# Binder variants against a rhodanese domain-containing protein

The target is a rhodanese domain-containing protein from Pseudomonadota.

Target sequence: MYFKKLGHILFFMMMMCFSVVSNAETVWIDVRSAVEHSIDNIEGDARISHDDIVAGVSEIFPDKNTDIRLYCRSGNRAGKAILALKDAGYTNVSNAGGINDARRERGLN

Starting minibinder sequence: ESLFEKYFKELFGDDDPETKQLLEEMKQYEPDFLEYLKDGGYIDENGNVLVSEEELKKDAIEFMKLVLAHYRKQQ

Folding the sequences together gives this model.
């Protein structure tokens, strides 16, 4: 009796663990201005200017292990933002270059 | 006269009250304008022009069009 119920509980717990096991989603952040983002953007991506990046990221993504890829017009602002985030303790941040580079990497138009 | 004011006036003119008011409203975007030009390789971090006047003008006017389009979406 208890072995059958325990087996069902372990099976459901295993299925729940399997359902919770997800690939860490890469967070894509546009560090361009609101002007640039409002005219052309990748739907669903956060926009946080490179000047506000530490404050904005720490508020939205407090887990400093979050996988974050940043992009801007060409990569220069993203590079500045990465230095600031690393100084703030973010360990998994990287430069995706310009918005068109980010689109190519993701298979978008 | 700043680069922002120079190229705003080239695109929109400078002599009527409505255009002067628009310039004052658009000045909030001057920091974004400078970062746009730096990221494009047209000016350095100190504001020195790195390209010909014709190339700079094209890029600056492109940003002014972005500002106008952004402004219209806020209406």
């Amino acid at each position: 009796m208890y072995f059958k119920k325990l087996g069902h509980i372990l099976f459901f717990m295993m299925m729940m663990c399997f359902s919770v096991v997800s690939n860490a989603e890469t967070v894509w952040i546009d560090v361009r201005s609101a002007v640039e983002h409002s005219i052309d953007n990748i739907e669903g991506d956060a926009r946080i200017s490179h000047d506000d990046i530490v404050a904005g990221v720490s508020e939205i993504f407090p887990d400093k292990n979050t996988d974050i890829r940043l992009y801007c017009r060409s990569g220069n602002r993203a590079g500045k933002a990465i230095l600031a985030l690393k100084d703030a303790g973010y360990t998994n941040v990287s430069n995706a270059g310009g918005i068109n580079d980010a689109r190519r990497e993701r298979g978008l138009n | 006269e700043s680069l922002f004011e120079k190229y705003f006036k080239e695109l929109f003119g400078d002599d009527d009250p409505e255009t002067k008011q628009l310039l004052e409203e658009m000045k909030q975007y001057e920091p974004d304008f400078l970062e746009y030009l730096k990221d494009g390789g047209y000016i350095d971090e100190n504001g020195n022009v790195l390209v010909s006047e014709e190339e700079l003008k094209k890029d600056a006017i492109e940003f002014m069009k972005l500002v106008l389009a952004h402004y219209r979406k806020q209406q």

Every structure and every change in binding described here is predicted, not measured.

## Trial 1: D39->N

Would D39->N strengthen the binder's predicted grip on the target?

Result: No, the predicted grip is far weaker than the starting design's. In binder helix 2, D39 rests against target C72, R73, N76 and R77. It hydrogen-bonds to S74 and the backbone of R73 and N76, and forms a salt bridge with R77. Asparagine is similar in size but neutral, and the variant has no reliable bound position, which suggests that the charge matters.

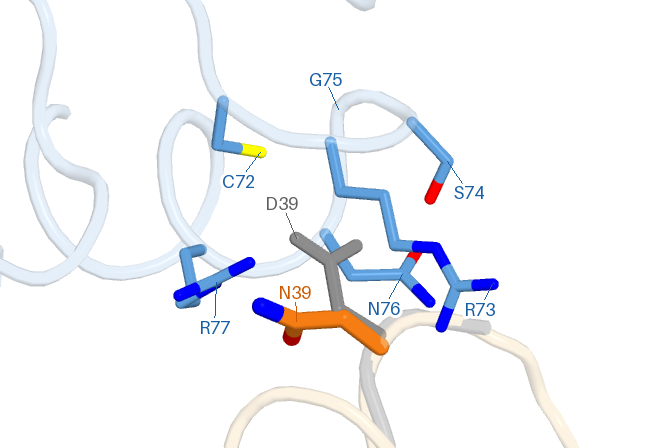
D39->N overlaid on the earlier pose, with the old side chain gray, the new one orange and target C72 to R77 blue. The close-ups each come from a single predicted structure, whose polar contacts are dashed; a bond that most other predictions lack is treated as absent in the text.

## Trial 2: D39->E

Does D39->E improve the binder's predicted affinity?

Result: No, predicted affinity drops sharply. Glutamate keeps the charge that pairs with target R77 but is one carbon longer, and the binder can no longer be placed with confidence. Charge alone seems insufficient, and reach probably matters too.

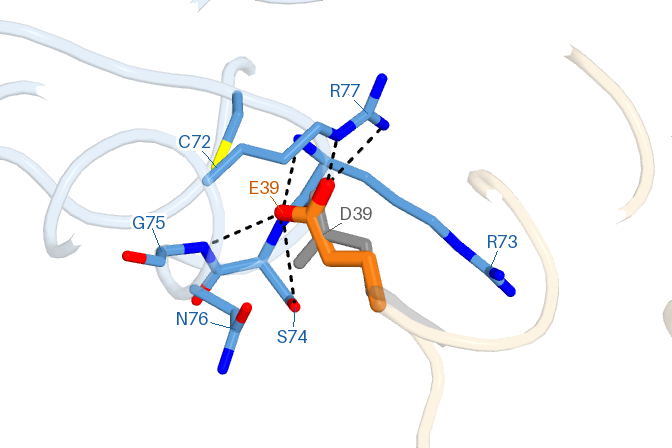
D39->E beside target residues C72 to R77.

## Trial 3: L66->M

How does L66->M stack up against the starting design on predicted binding?

Result: Ahead of it, so this variant becomes the current lead. In binder helix 3, both leucine and methionine lie against target I39, while binder A69 loses its contact with that residue. The flexible methionine may fit this hydrophobic spot better, though the contacts do not explain the gain.

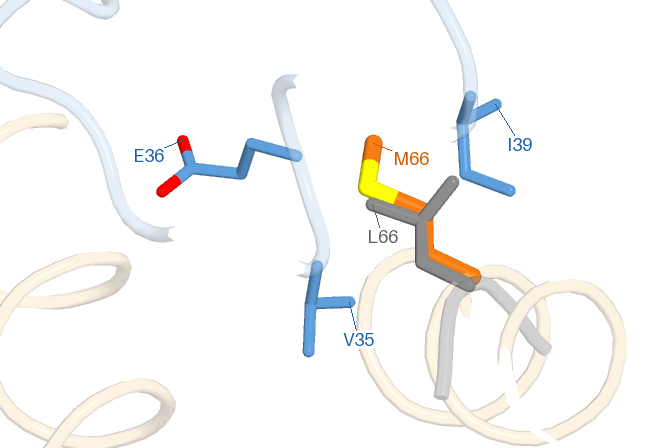
L66->M with target V35, E36 and I39.

## Trial 4: H70->E

Does H70->E tighten or loosen the modelled complex?

Result: It loosens the modelled complex greatly. Like histidine, glutamate at this helix 3 position touches target V35 and hydrogen-bonds to target S38, but binder K73 loses its hydrogen bond to the S38 backbone. That loss, or the exchange of a ring for a charge beside hydrophobic V35, may be responsible.

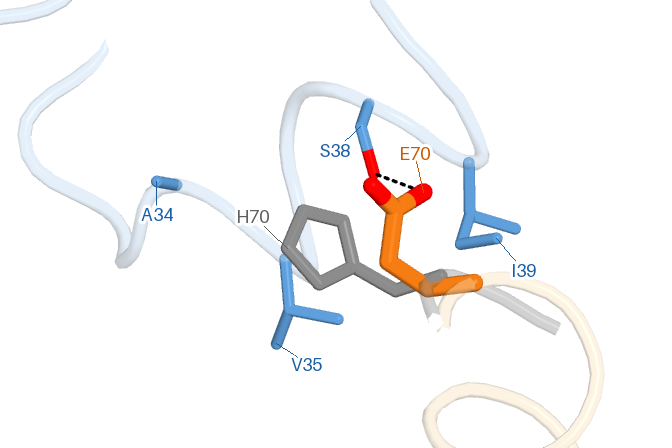
H70->E with target A34, V35, S38 and I39.

## Trial 5: D39->S

True or false: relative to the current lead, D39->S is predicted to favor binding.

Result: False; it strongly disfavors predicted binding, and no dependable bound arrangement emerges. Serine can form hydrogen bonds, but it is shorter than aspartate and cannot replace the salt bridge to target R77.

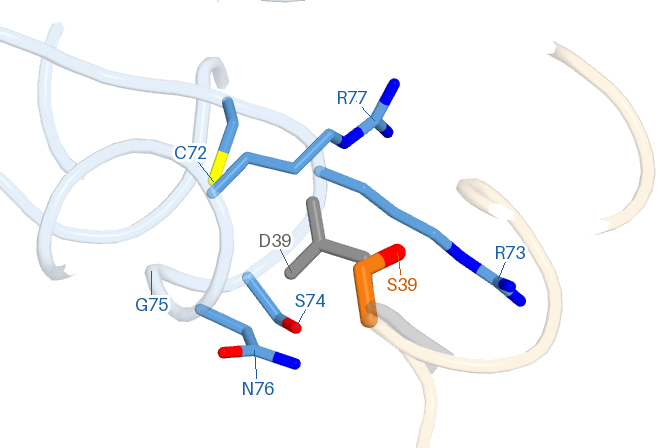
D39->S laid onto the earlier pose, with target C72 to R77.

## Trial 6: D39->A

Would D39->A give the binder a firmer predicted hold?

Result: No, the predicted hold is much weaker, and the binder's placement becomes uncertain. Alanine suits a helix, but its methyl group offers neither aspartate's hydrogen bonds to the target backbone nor a charge for target R77.

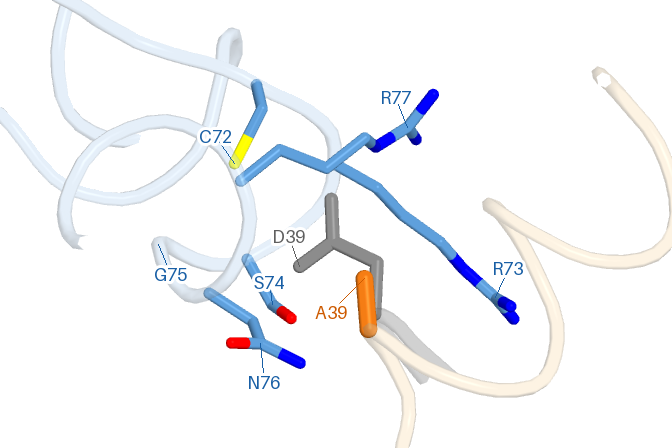
D39->A superimposed on the earlier pose, beside target C72 to R77.

## Trial 7: D39->V

Can you tell whether D39->V improves computed affinity?

Result: Computed affinity falls steeply, with no convincing docked structure. Valine is close to aspartate in bulk but branched and nonpolar, so it probably leaves the polar groups around target R73 and N76 without a partner.

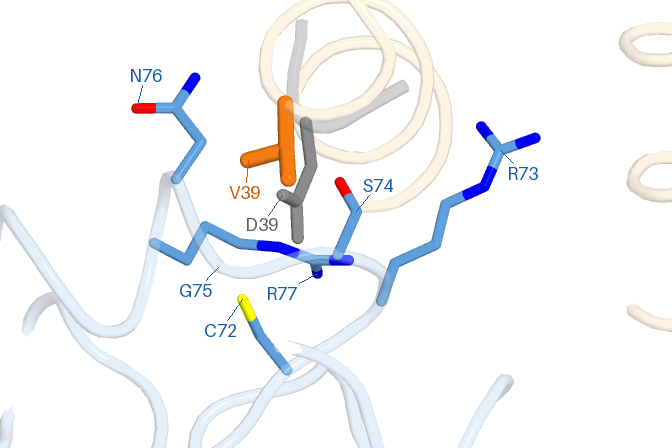
D39->V placed on the earlier pose, with target C72 to R77.

## Trial 8: Y36->D

How does Y36->D compare with the current lead on predicted binding?

Result: Far behind it. Binder Y36, in helix 2, lies against target E36 and R73, and its backbone hydrogen-bonds to R73. With aspartate, the complex cannot be modelled reliably. Losing the broad ring is a likely cause, and repulsion from target E36 may add to it.

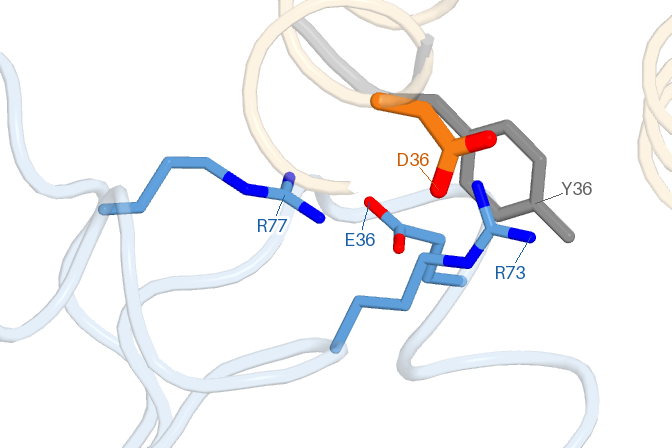
Y36->D overlaid on the earlier pose, with target E36, R73 and R77.

## Trial 9: D39->P

In the model, does D39->P make the complex tighter or looser?

Result: The modelled complex is much looser, and its arrangement is uncertain. Proline removes the carboxylate that engages the target backbone and R77. It also lacks a backbone amide hydrogen, so it may distort binder helix 2.

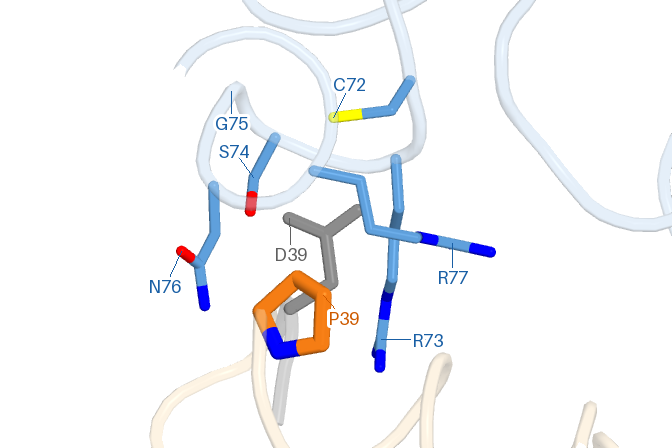
D39->P laid onto the earlier pose, next to target C72 to R77.

## Trial 10: Y42->D

True or false: Y42->D is expected to favor binding over the current lead.

Result: True; predicted binding improves, and the current lead now carries L66->M + Y42->D. In a binder loop, Y42 only grazes target R73, whereas D42 forms a salt bridge with it, a plausible source of the gain. Elsewhere, binder F63 and M66 gain contact with target E36, and binder D39 trades its earlier hydrogen bonds with target S74 for bonding to that residue's backbone.

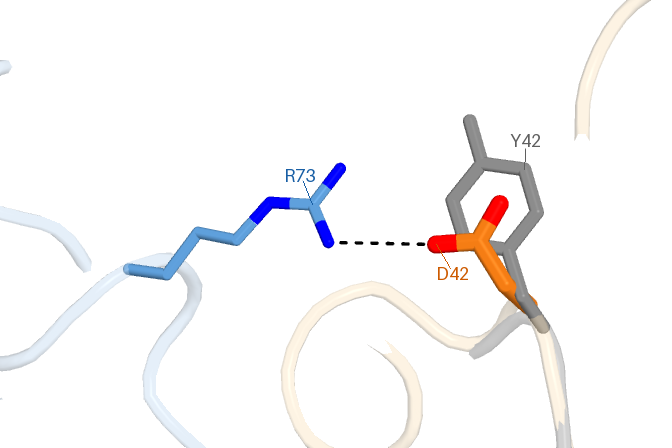
Y42->D beside target R73.

## Trial 11: D39->N

With binder D42 in place, would D39->N strengthen the predicted grip?

Result: No, it greatly weakens the predicted grip, again leaving no trustworthy pose. Binder D39 now hydrogen-bonds to the backbone of target R73, S74 and N76 and still pairs with R77. The added acid at binder position 42 apparently cannot make up for a neutral amide here.

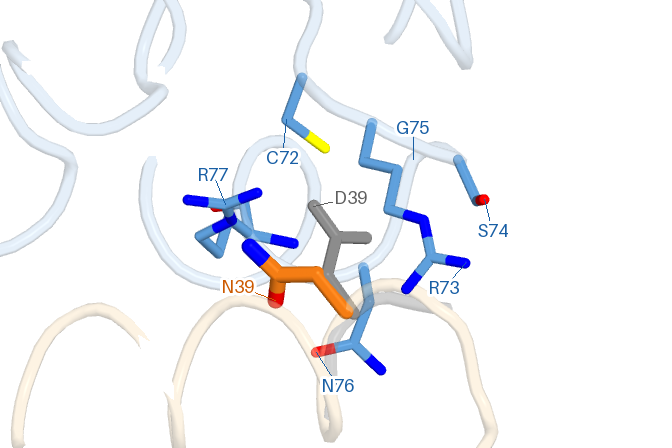
D39->N superimposed on the earlier pose, with target C72 to R77.

## Trial 12: L37->P

Does L37->P raise the binder's expected affinity?

Result: No, expected affinity drops a long way, and the binder has no clear position on the target. Binder L37 only brushes target R73, so there is little direct contact to lose. More likely, proline disrupts helix 2 between binder Y36 and D39.

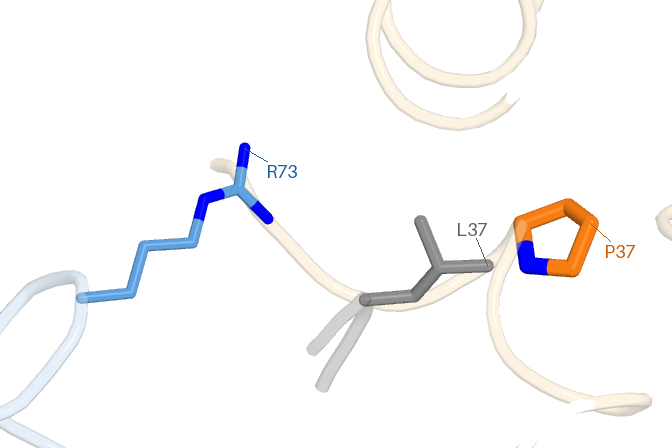
L37->P overlaid on the earlier pose, with target R73.

## Trial 13: Y36->H

Where does Y36->H stand against the current lead on computed binding?

Result: Far behind it, with no reliable bound structure. Histidine is aromatic, but smaller and more polar than tyrosine. Together with Y36->D, this suggests that the surface formed by target E36 and R73 needs a larger ring to cover it.

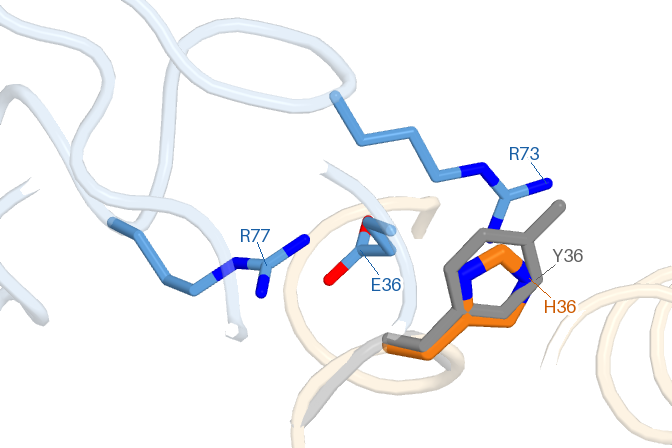
Y36->H placed on the earlier pose, with target E36, R73 and R77.

## Trial 14: D39->E

Now that the binder carries D42, does D39->E tighten or loosen the modelled complex?

Result: It loosens the modelled complex greatly, although this time the binder can be placed. E39 keeps the salt bridge to target R77 and hydrogen-bonds along the target backbone from R73 to N76, now including G75. However, binder D42 loses its salt bridge to target R73. The longer side chain may fit only at a cost to its surroundings, so extra hydrogen bonds need not mean a better design.

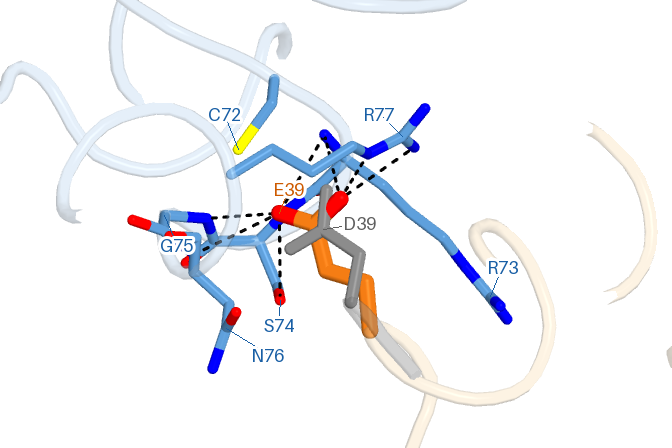
D39->E among target residues C72 to R77.

## Trial 15: H70->E

True or false: alongside binder D42, H70->E is predicted to favor binding.

Result: False; it disfavors predicted binding. Glutamate keeps histidine's contacts with target V35 and S38 but not with A34. Binder K73 shifts its hydrogen bond from the backbone of target S38 to the side chain, and binder F63 loses touch with target E36. The penalty is milder than in trial 4, but both suggest that a ring suits this patch better than an acid.

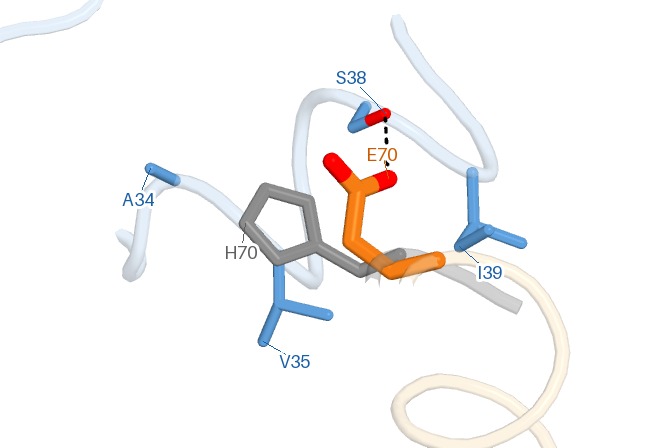
H70->E beside target A34, V35, S38 and I39.

## Trial 16: E35->Y

Would E35->Y strengthen the binder's computed hold on the target?

Result: No, the computed hold is far weaker. Both side chains at this helix 2 position rest on target H50, so the contacts do not explain the drop. Binder E35 pairs with target K80 in the starting design, and although that bridge is absent from the current lead, an acid may still suit the area better than a bulky ring.

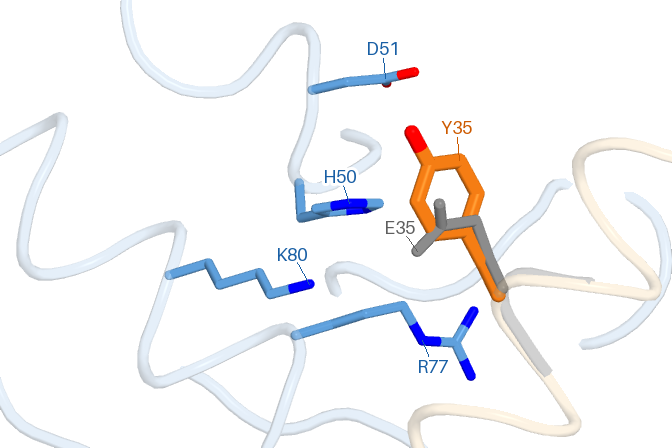
E35->Y with target H50, D51, R77 and K80.

## Trial 17: D59->I

Does D59->I improve predicted affinity for the target?

Result: No, predicted affinity is roughly steady, and the replacement is not kept. Binder D59, in helix 3, forms a salt bridge with target R73, which isoleucine hardly reaches. Binder D39 gains a hydrogen bond to the backbone of target G75, while binder F63 loses contact with target E36. The bridge may be dispensable because binder D42 also pairs with R73.

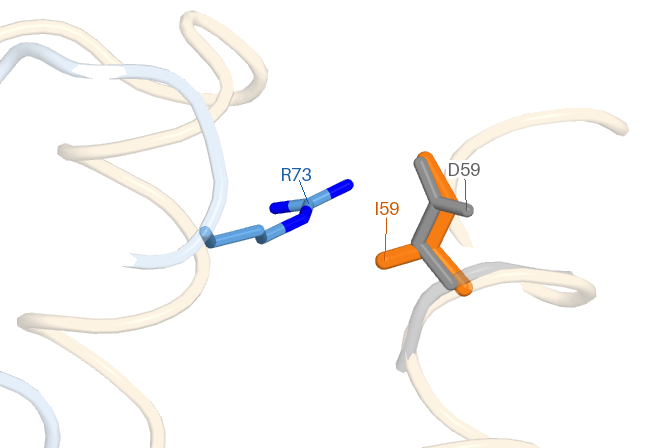
D59->I next to target R73.

## The final design and what the target favors

The best design carries L66->M + Y42->D. It is predicted to bind far better than the start, and its interface is modelled with confidence.

Final sequence: ESLFEKYFKELFGDDDPETKQLLEEMKQYEPDFLEYLKDGGDIDENGNVLVSEEELKKDAIEFMKMVLAHYRKQQ

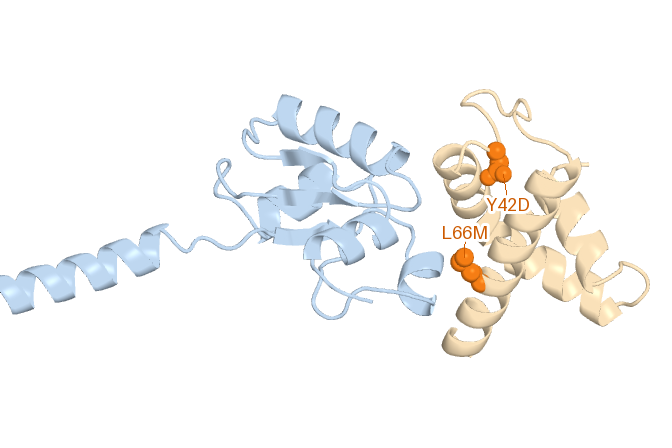
The whole final complex, with the target pale blue, the binder pale orange and the side chains from L66->M + Y42->D as orange spheres.

Above all, the predictions favor aspartate at binder position 39, where a short, negatively charged side chain meets the backbone of target R73, S74 and N76 and pairs with R77. Every alternative tried does far worse, including the close relatives asparagine and glutamate. One helical turn away, binder position 36 favors the broad ring of tyrosine against target E36 and R73.

The target's basic residues generally favor acidic partners. Aspartate at binder position 42 serves target R73 better than tyrosine, and with it present, binder D59 appears optional. Binder E45 pairs with target K80, though no trial tests it, and binder position 35 favors glutamate over tyrosine beside target H50.

Along the target helix from A34 to I39, the predictions favor methionine over leucine at binder position 66 and histidine over glutamate at position 70. Binder Y29 and F63, both untested, add aromatic packing against target V35.

The changes to avoid, by these predictions, are altering the charge or length of binder D39, shrinking binder Y36, placing tyrosine at position 35 or glutamate at position 70, and putting proline into helix 2, even at a position that scarcely meets the target.